A lysine on one helix of the target, a DUF357 domain-containing protein from a Candidatus Aenigmatarchaeota archaeon, offered a binder several kinds of contact: a charged tip, a nonpolar stem and an accessible backbone. The binder was a 121-residue nanobody, numbered sequentially along its chain, as was the target. All structures and binding effects here came from computation, not measurement.

Target sequence: MEFEKEVENEIKKMEEIVKKIKLKDPVATEVYNLALSYLIDAKHFLEGKDFLRAFEAVIICWAYIDACLHFNFLEVPEEFKDYFTV

Starting nanobody: EVQLVESGGGTVQPGGSLRLSCEVSGTIYSINTMGWDRQAPGKQRELVATITNNIVLEYADSVKGRFAISRDKDKNTVYLEMNNLKPEDTAVYYCDVEYDVPGGSLLDSSWGQGTQVTVSS

Predicted structure:
Amino acid sequence: MEFEKEVENEIKKMEEIVKKIKLKDPVATEVYNLALSYLIDAKHFLEGKDFLRAFEAVIICWAYIDACLHFNFLEVPEEFKDYFTV
Amino acid sequence: EVQLVESGGGTVQPGGSLRLSCEVSGTIYSINTMGWDRQAPGKQRELVATITNNIVLEYADSVKGRFAISRDKDKNTVYLEMNNLKPEDTAVYYCDVEYDVPGGSLLDSSWGQGTQVTVSS
């Protein structure tokens, strides 16, 4: 599978996940919105065929969400927990 | 206990416009994601547009630049503005929602019964 296809798959997976994230503590609202903004950036970079920056952006989105999960600021369905370090 | 009521569908000529609405009612604490899917006769259901936490997340490639999703936070209502409609847009349009209820640990999902959009000359 090409790197470009791997980046596309990563972004599509993250799109699926963010639709189902529960915001448990409003203190994390700004960081969660920032994570969503990085996902939008990743999609923009993918459309422009800048796969390196697309991958970078989706991983930043992932990292913000992962951190929030560890602080119990967000919750994700059990089926997606393997995608994160929780 | 959550109900979704779609409206605004109908028959228009190519190049026409429609505005779909979906009102979500029932016992809900908050709504995370709202969106629109569509299913044409003999085709698989496809995603049209999604808005998550008031950020437009996605449009299908086939509708970019012609459709716009928006949300009214005060009414738990999502809209789909459809412009420059084409015969290929003929389908049943379904709204969907990911929402939280008091005391719930995870989001629940629901979708409506659909509203017909027909584009024909």

That lysine, target Lys19, met the binder's CDR1 and CDR2 loops. CDR2 also lay against target Tyr32, Leu36 and Leu39, while CDR3 reached target Lys20, Lys22 and Pro77. Each design made substitutions in the reference, meaning the best binder up to that point.

## Design 1: Leu106Lys

Leu106, in CDR3, rested on target Pro77. With lysine there, predicted binding matched the reference, which was retained. The lysine found no lasting partner, suggesting that the proline contact contributed little.

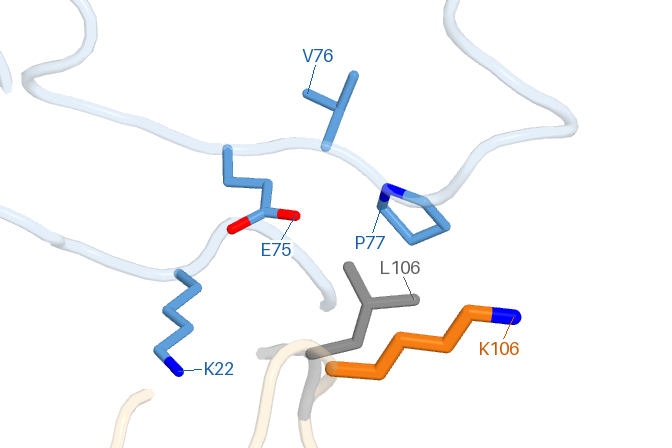
Leu106Lys near target Glu75 and Pro77, with the old side chain gray, the new one orange and target residues blue. Here and below, any dashes link polar atoms that lie close in one sampled model; only those that persist from model to model count as bonds in the text.

## Design 2: Thr52Val

Thr52, in CDR2, lay against target Leu36. Versus the reference, Thr52Val was predicted to bind better, and it was carried forward. Valine kept Leu36 and added target Lys19. Swapping a hydroxyl for a methyl preserved the shape and probably suited the nonpolar surface formed by the leucine and the lysine's stem.

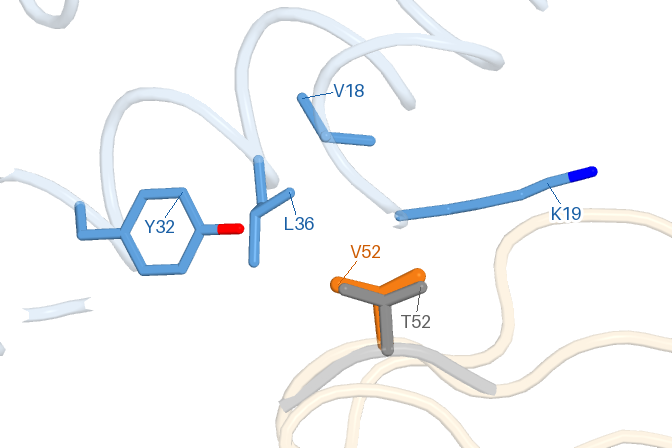
Thr52Val with target Lys19 and Leu36.

## Design 3: Tyr29Leu, Glu58Leu, Gly104Glu

Binder Tyr29, in CDR1, had no steady contact. Glu58, in CDR2, formed a salt bridge with target Lys19 but sat near the like-charged target Glu15, and Gly104, in CDR3, hydrogen-bonded through its backbone to target Lys22.

Modelled binding moved neither up nor down, so the reference stood. Leu58 packed on Glu15, Glu104 kept the backbone bond, and Leu29 stayed unengaged. Relief from repulsion may have offset the loss of the salt bridge and of contacts with target Val18 and Tyr32.

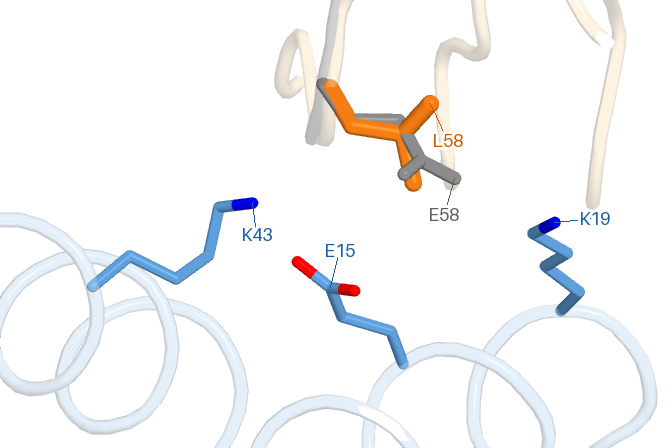
Glu58Leu with target Glu15 and Lys19.

## Design 4: Val52Phe

Val52 touched target Lys19 and Leu36. Phenylalanine in its place produced far looser predicted binding and was discarded. No reliable pose emerged, plausibly because the ring was too large for the space.

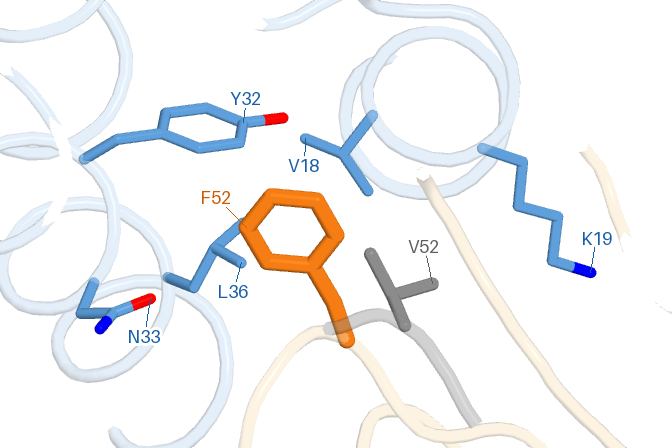
Val52Phe with target Lys19, Tyr32 and Leu36.

## Design 5: Val52Ile, Glu98Asp, Gly104Asp

Besides the Val52 packing and Gly104 backbone bond, these substitutions involved a CDR3 salt bridge from Glu98 to target Lys20. Together they seemed to hurt computed binding and were dropped.

Ile52 additionally reached target Val18 and Asp104 kept the backbone bond, but the shorter Asp98 only grazed Lys20. Binder Thr33 and Asn53 also lost packing. Either the missing salt bridge or crowding by isoleucine could have been responsible.

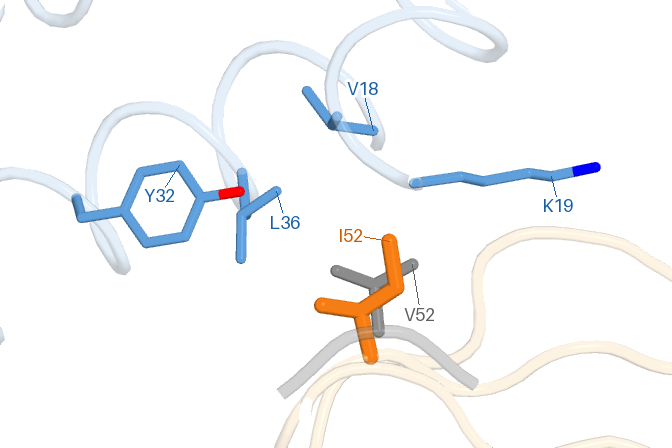
Val52Ile with target Val18, Lys19 and Leu36.

## Design 6: Leu57Trp

Leu57, in CDR2, packed against target Val18, Lys19 and Leu39, and its backbone bonded to target Lys43. The tryptophan variant was predicted to be far worse than the reference and was set aside. It had no dependable pose; the broad, rigid indole probably could not fit where leucine had.

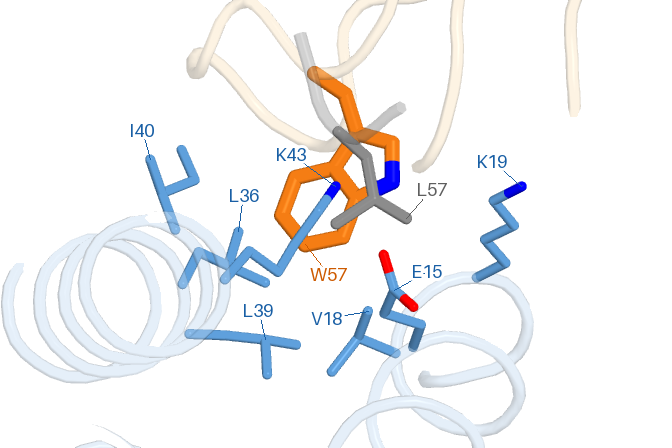
Leu57Trp with target Val18, Lys19, Leu39 and Lys43.

## Design 7: Asn53Arg

Asn53, in CDR2, lay on target Tyr32 and hydrogen-bonded to target Asn33. Asn53Arg bound better in the model and became the reference.

Arginine packed on both Tyr32 and target Leu36, and binder Asn32 gained a hydrogen bond to the tyrosine. The long side chain probably helped by covering more of this aromatic and aliphatic patch.

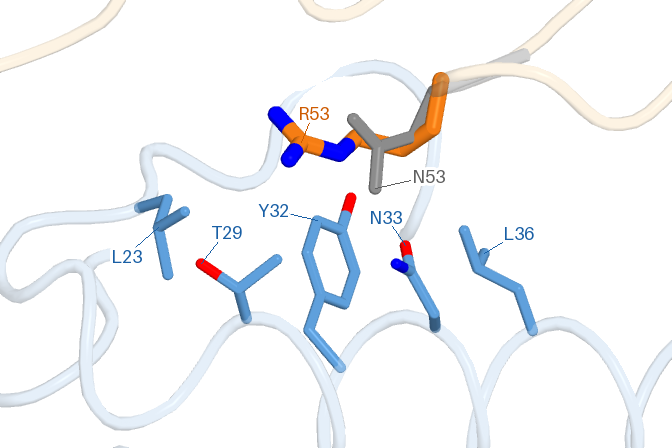
Asn53Arg with target Tyr32, Asn33 and Leu36.

## Design 8: Ser105Glu

Ser105, in CDR3, only brushed target Lys22 and Glu75. Glutamate left modelled binding level with the reference and was not adopted. Its contacts were equally faint, as expected at the edge of an interface.

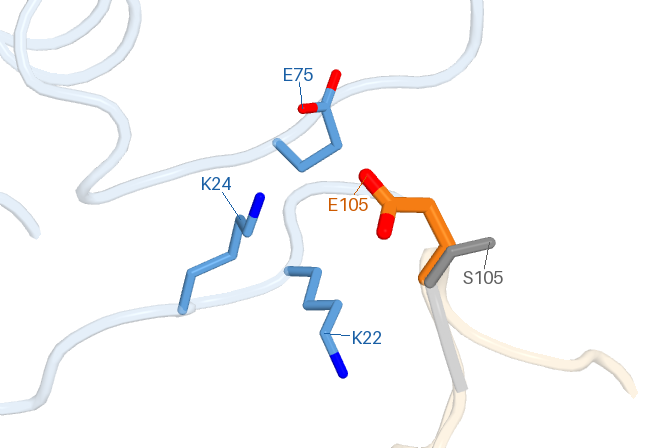
Ser105Glu with target Lys22 and Glu75.

## Design 9: Arg53Ala, Leu57Met, Leu106Met

Arg53 covered target Tyr32 and Leu36, Leu57 touched target Glu15, Val18, Lys19 and Leu39, and Leu106 met target Pro77. Replacing all three produced much looser computed binding, and the reference was kept.

Ala53 scarcely reached Leu36, and Met57 made only a backbone bond to target Lys43. Binder Val52 lost Leu36, and binder Asn32 lost its bond to Tyr32. These losses apparently outweighed new packing by binder Met106, Ile55 and Val56, though no single substitution could be blamed.

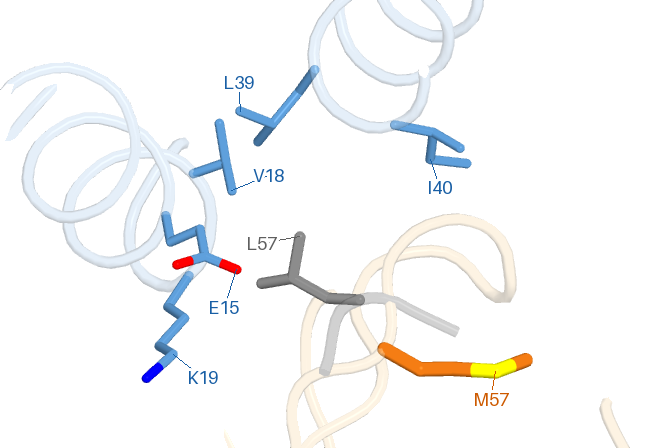
Leu57Met with target Val18, Lys19 and Leu39.

## Design 10: Val56Leu, Val101Ala, Leu106Tyr

Val56, in CDR2, barely reached target Ile40. In CDR3, Val101 had no stable partner and Leu106 touched target Pro77. The combination seemed to help predicted binding, and all three substitutions entered the reference.

Leu56 packed on target Leu39 and Ile40, Tyr106 spread across target Glu75, Val76 and Pro77, and Ala101 remained unengaged. Binder Leu57 gave up side-chain packing and gained a backbone bond to target Lys43. Broader nonpolar contact was a plausible cause, but the credit belonged to the group.

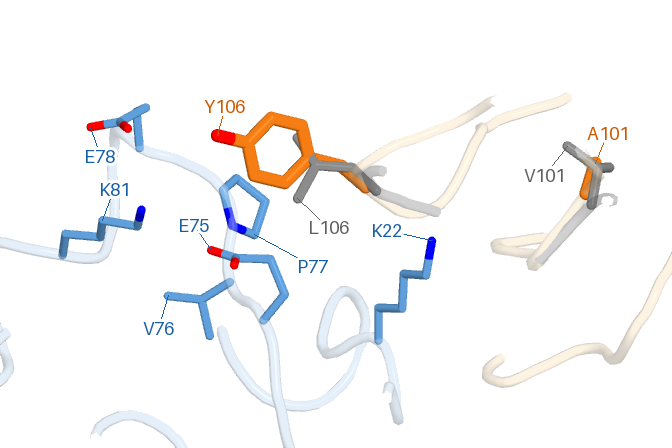
Leu106Tyr and Val101Ala with target Glu75, Val76 and Pro77.

## Design 11: Leu57Arg

Leu57 now held target Lys43 through its backbone alone. Arginine was predicted to be equivalent, so leucine stayed. The bond survived, and the side chain apparently mattered little in this arrangement of CDR2.

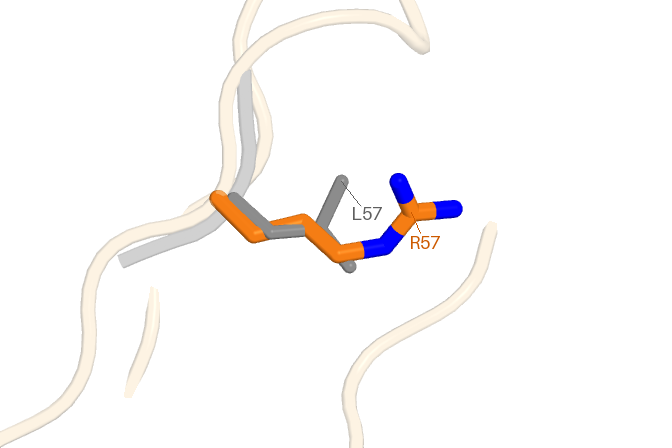
Leu57Arg, with no target residue close enough to draw.

## Design 12: Leu56Phe, Glu98His, Ser105Glu

Leu56 sat on target Leu39 and Ile40, Glu98 packed on target Lys20, and Ser105 skimmed target Lys22 and Glu75. Versus the reference, this design bound far worse in the model and was abandoned.

Phe56 also reached target Glu15, Leu36 and Lys43, yet binder Leu57 lost its backbone bond, so the ring may have displaced CDR2. His98 still touched Lys20 but lacked a negative charge, and Glu105 approached the like-charged Glu75. Any of these could have contributed.

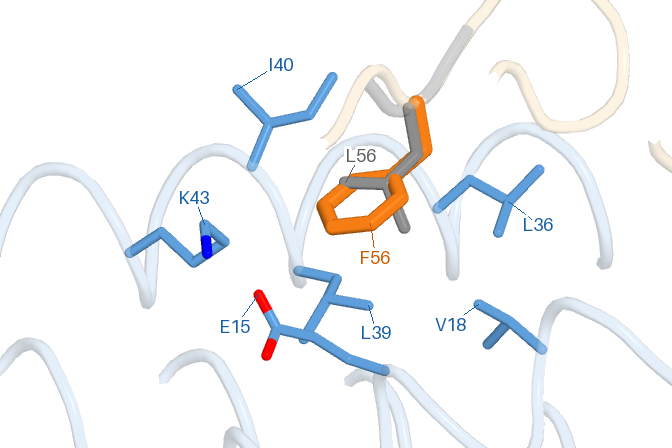
Leu56Phe with target Leu36, Leu39, Ile40 and Lys43.

## Design 13: Asp108Ser

Asp108, in CDR3, had no persistent target contact. Modelled binding held steady with serine, and the reference was unchanged. Serine found no partner either, consistent with a position outside the interface.

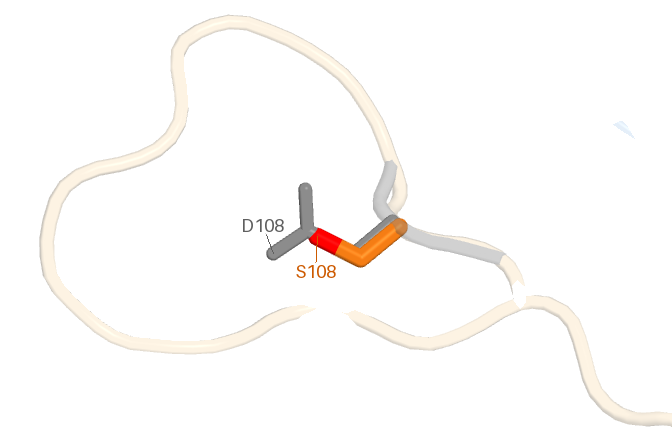
Asp108Ser, with no target residue within drawing range.

## Design 14: Tyr106Leu

Tyr106 lay across target Glu75, Val76 and Pro77. Restoring leucine produced equivalent predicted binding, and tyrosine was retained. Leucine touched Glu75 and Pro77, while binder Glu98 lost its packing on target Lys20. The ring thus seemed dispensable, leaving Val56Leu the likeliest source of the gain in design 10, although it was never tested alone.

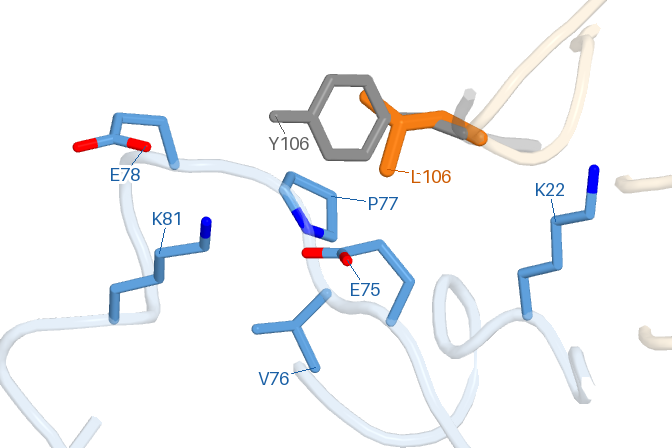
Tyr106Leu with target Glu75, Val76 and Pro77.

## Design 15: Thr33Arg, Tyr106His, Leu107Ile

Binder Thr33, in CDR1, packed on target Lys19 and bonded to its backbone. Tyr106 covered the Pro77 loop, and Leu107, in CDR3, lay against target Lys20, Ile21 and Lys22. These substitutions seemed to hurt computed binding badly and were rejected.

No credible pose remained. A large cation beside Lys19 or altered branching at 107 seemed likelier causes than histidine at the tolerant 106, but none was isolated.

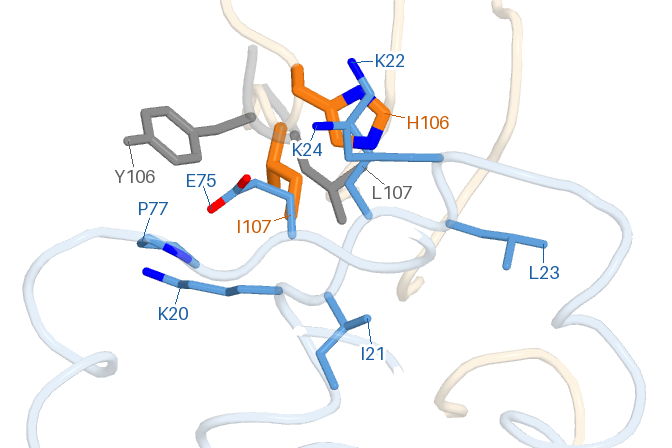
Tyr106His and Leu107Ile laid onto the earlier design's pose, with target Lys20, Ile21, Lys22 and Pro77.

## Design 16: Leu57Ile

Leu57 bonded through its backbone to target Lys43. Isoleucine was predicted to match the reference, which stayed in place. Like arginine, it kept that bond, again suggesting little role for the side chain here.

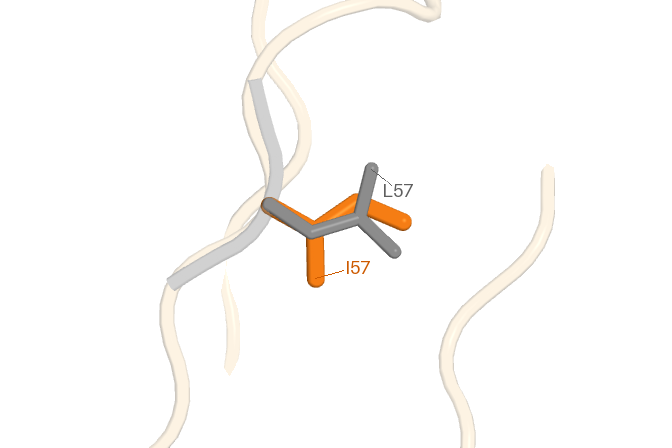
Leu57Ile, with no target residue near enough to show.

## Design 17: Val52Pro

Val52 nestled against target Lys19 and Leu36. Val52Pro was predicted to bind far worse and was not kept. No convincing pose was found. Proline restricts the backbone and lacks an amide hydrogen, so it may have distorted CDR2.

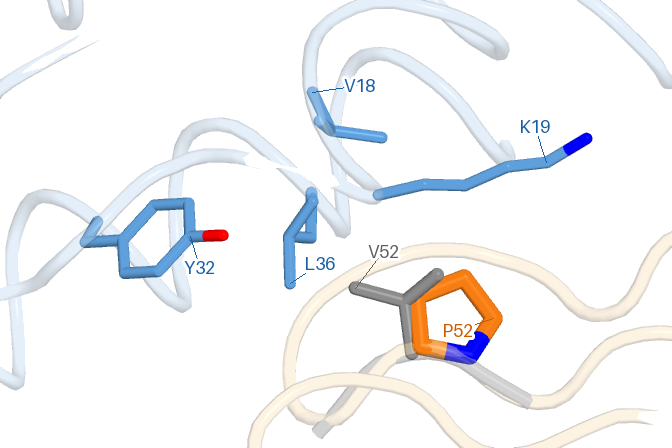
Val52Pro laid onto the earlier design's pose, with target Lys19 and Leu36.

## Design 18: Leu107Met

Leu107 packed on target Lys20, Ile21 and Lys22. With methionine, modelled binding fell sharply, and leucine was retained.

Met107 made no steady contact. Binder Asp100 and Ser105 gained polar links to target Lys24 and Lys22, respectively, but CDR2 lost contacts with target Lys19, Leu39 and Lys43. Such distant changes suggested that leucine's branched shape had helped seat the whole nanobody.

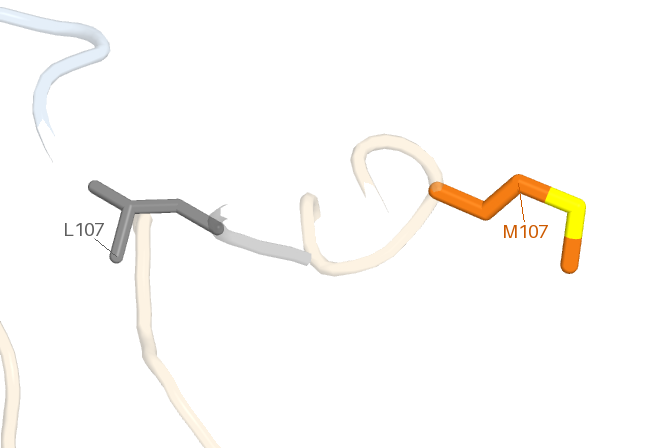
Leu107Met with the old binder laid onto the new pose and no target residue close enough to draw.

## Design 19: Tyr106Glu

Tyr106 contacted target Glu75, Val76 and Pro77. Glutamate produced equivalent computed binding and did not displace the reference. It kept Pro77 and hydrogen-bonded to the backbone of target Glu78. Accepting either charge suggested a largely exposed position.

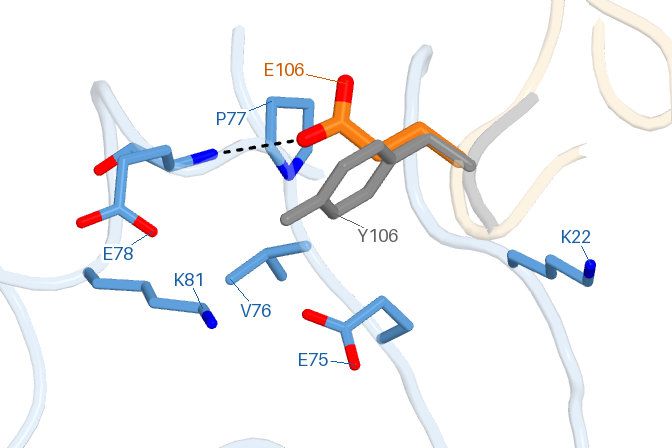
Tyr106Glu with target Glu75, Pro77 and Glu78.

## What the target wanted

The best binder was design 10, carrying Thr52Val, Asn53Arg, Val56Leu, Val101Ala and Leu106Tyr. It was predicted to bind far better than the start, with a confidently modelled interface.

Final nanobody: EVQLVESGGGTVQPGGSLRLSCEVSGTIYSINTMGWDRQAPGKQRELVATIVRNILLEYADSVKGRFAISRDKDKNTVYLEMNNLKPEDTAVYYCDVEYDAPGGSYLDSSWGQGTQVTVSS

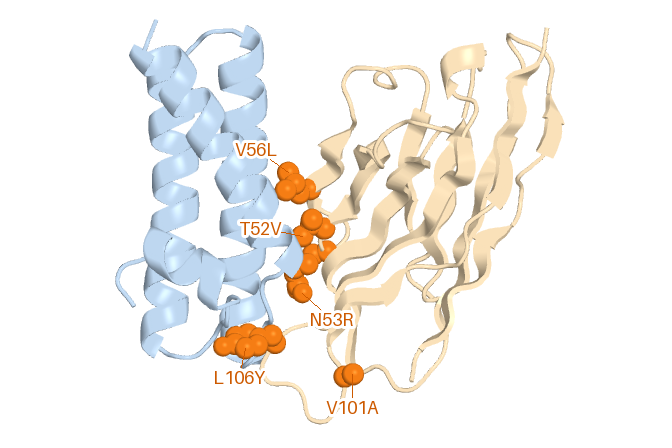
The final complex, with the target pale blue, the binder pale orange and side chains differing from the start as orange spheres.

The predictions favored well-fitted packing by CDR2: a small, branched nonpolar residue at 52 between target Lys19 and Leu36, a long arginine at 53 over target Tyr32 and Leu36, and probably leucine at 56 on target Leu39 and Ile40. In CDR3 they favored leucine at 107 against target Lys20, Ile21 and Lys22.

The best model also retained hydrogen bonds from binder Asn32 and Thr33 to the target backbone around Lys19, and a salt bridge from binder Asp100 to target Lys22, though these were not tested individually. Binder positions 105, 106 and 108 tolerated change, as did 57 in the final arrangement.

The predictions disfavored phenylalanine or proline at 52, methionine at 107, and tryptophan at 57 where that side chain faced the target. Shortening 53, enlarging 33 or 56 further, and replacing Glu98 also warranted caution, although each was tried only alongside other substitutions.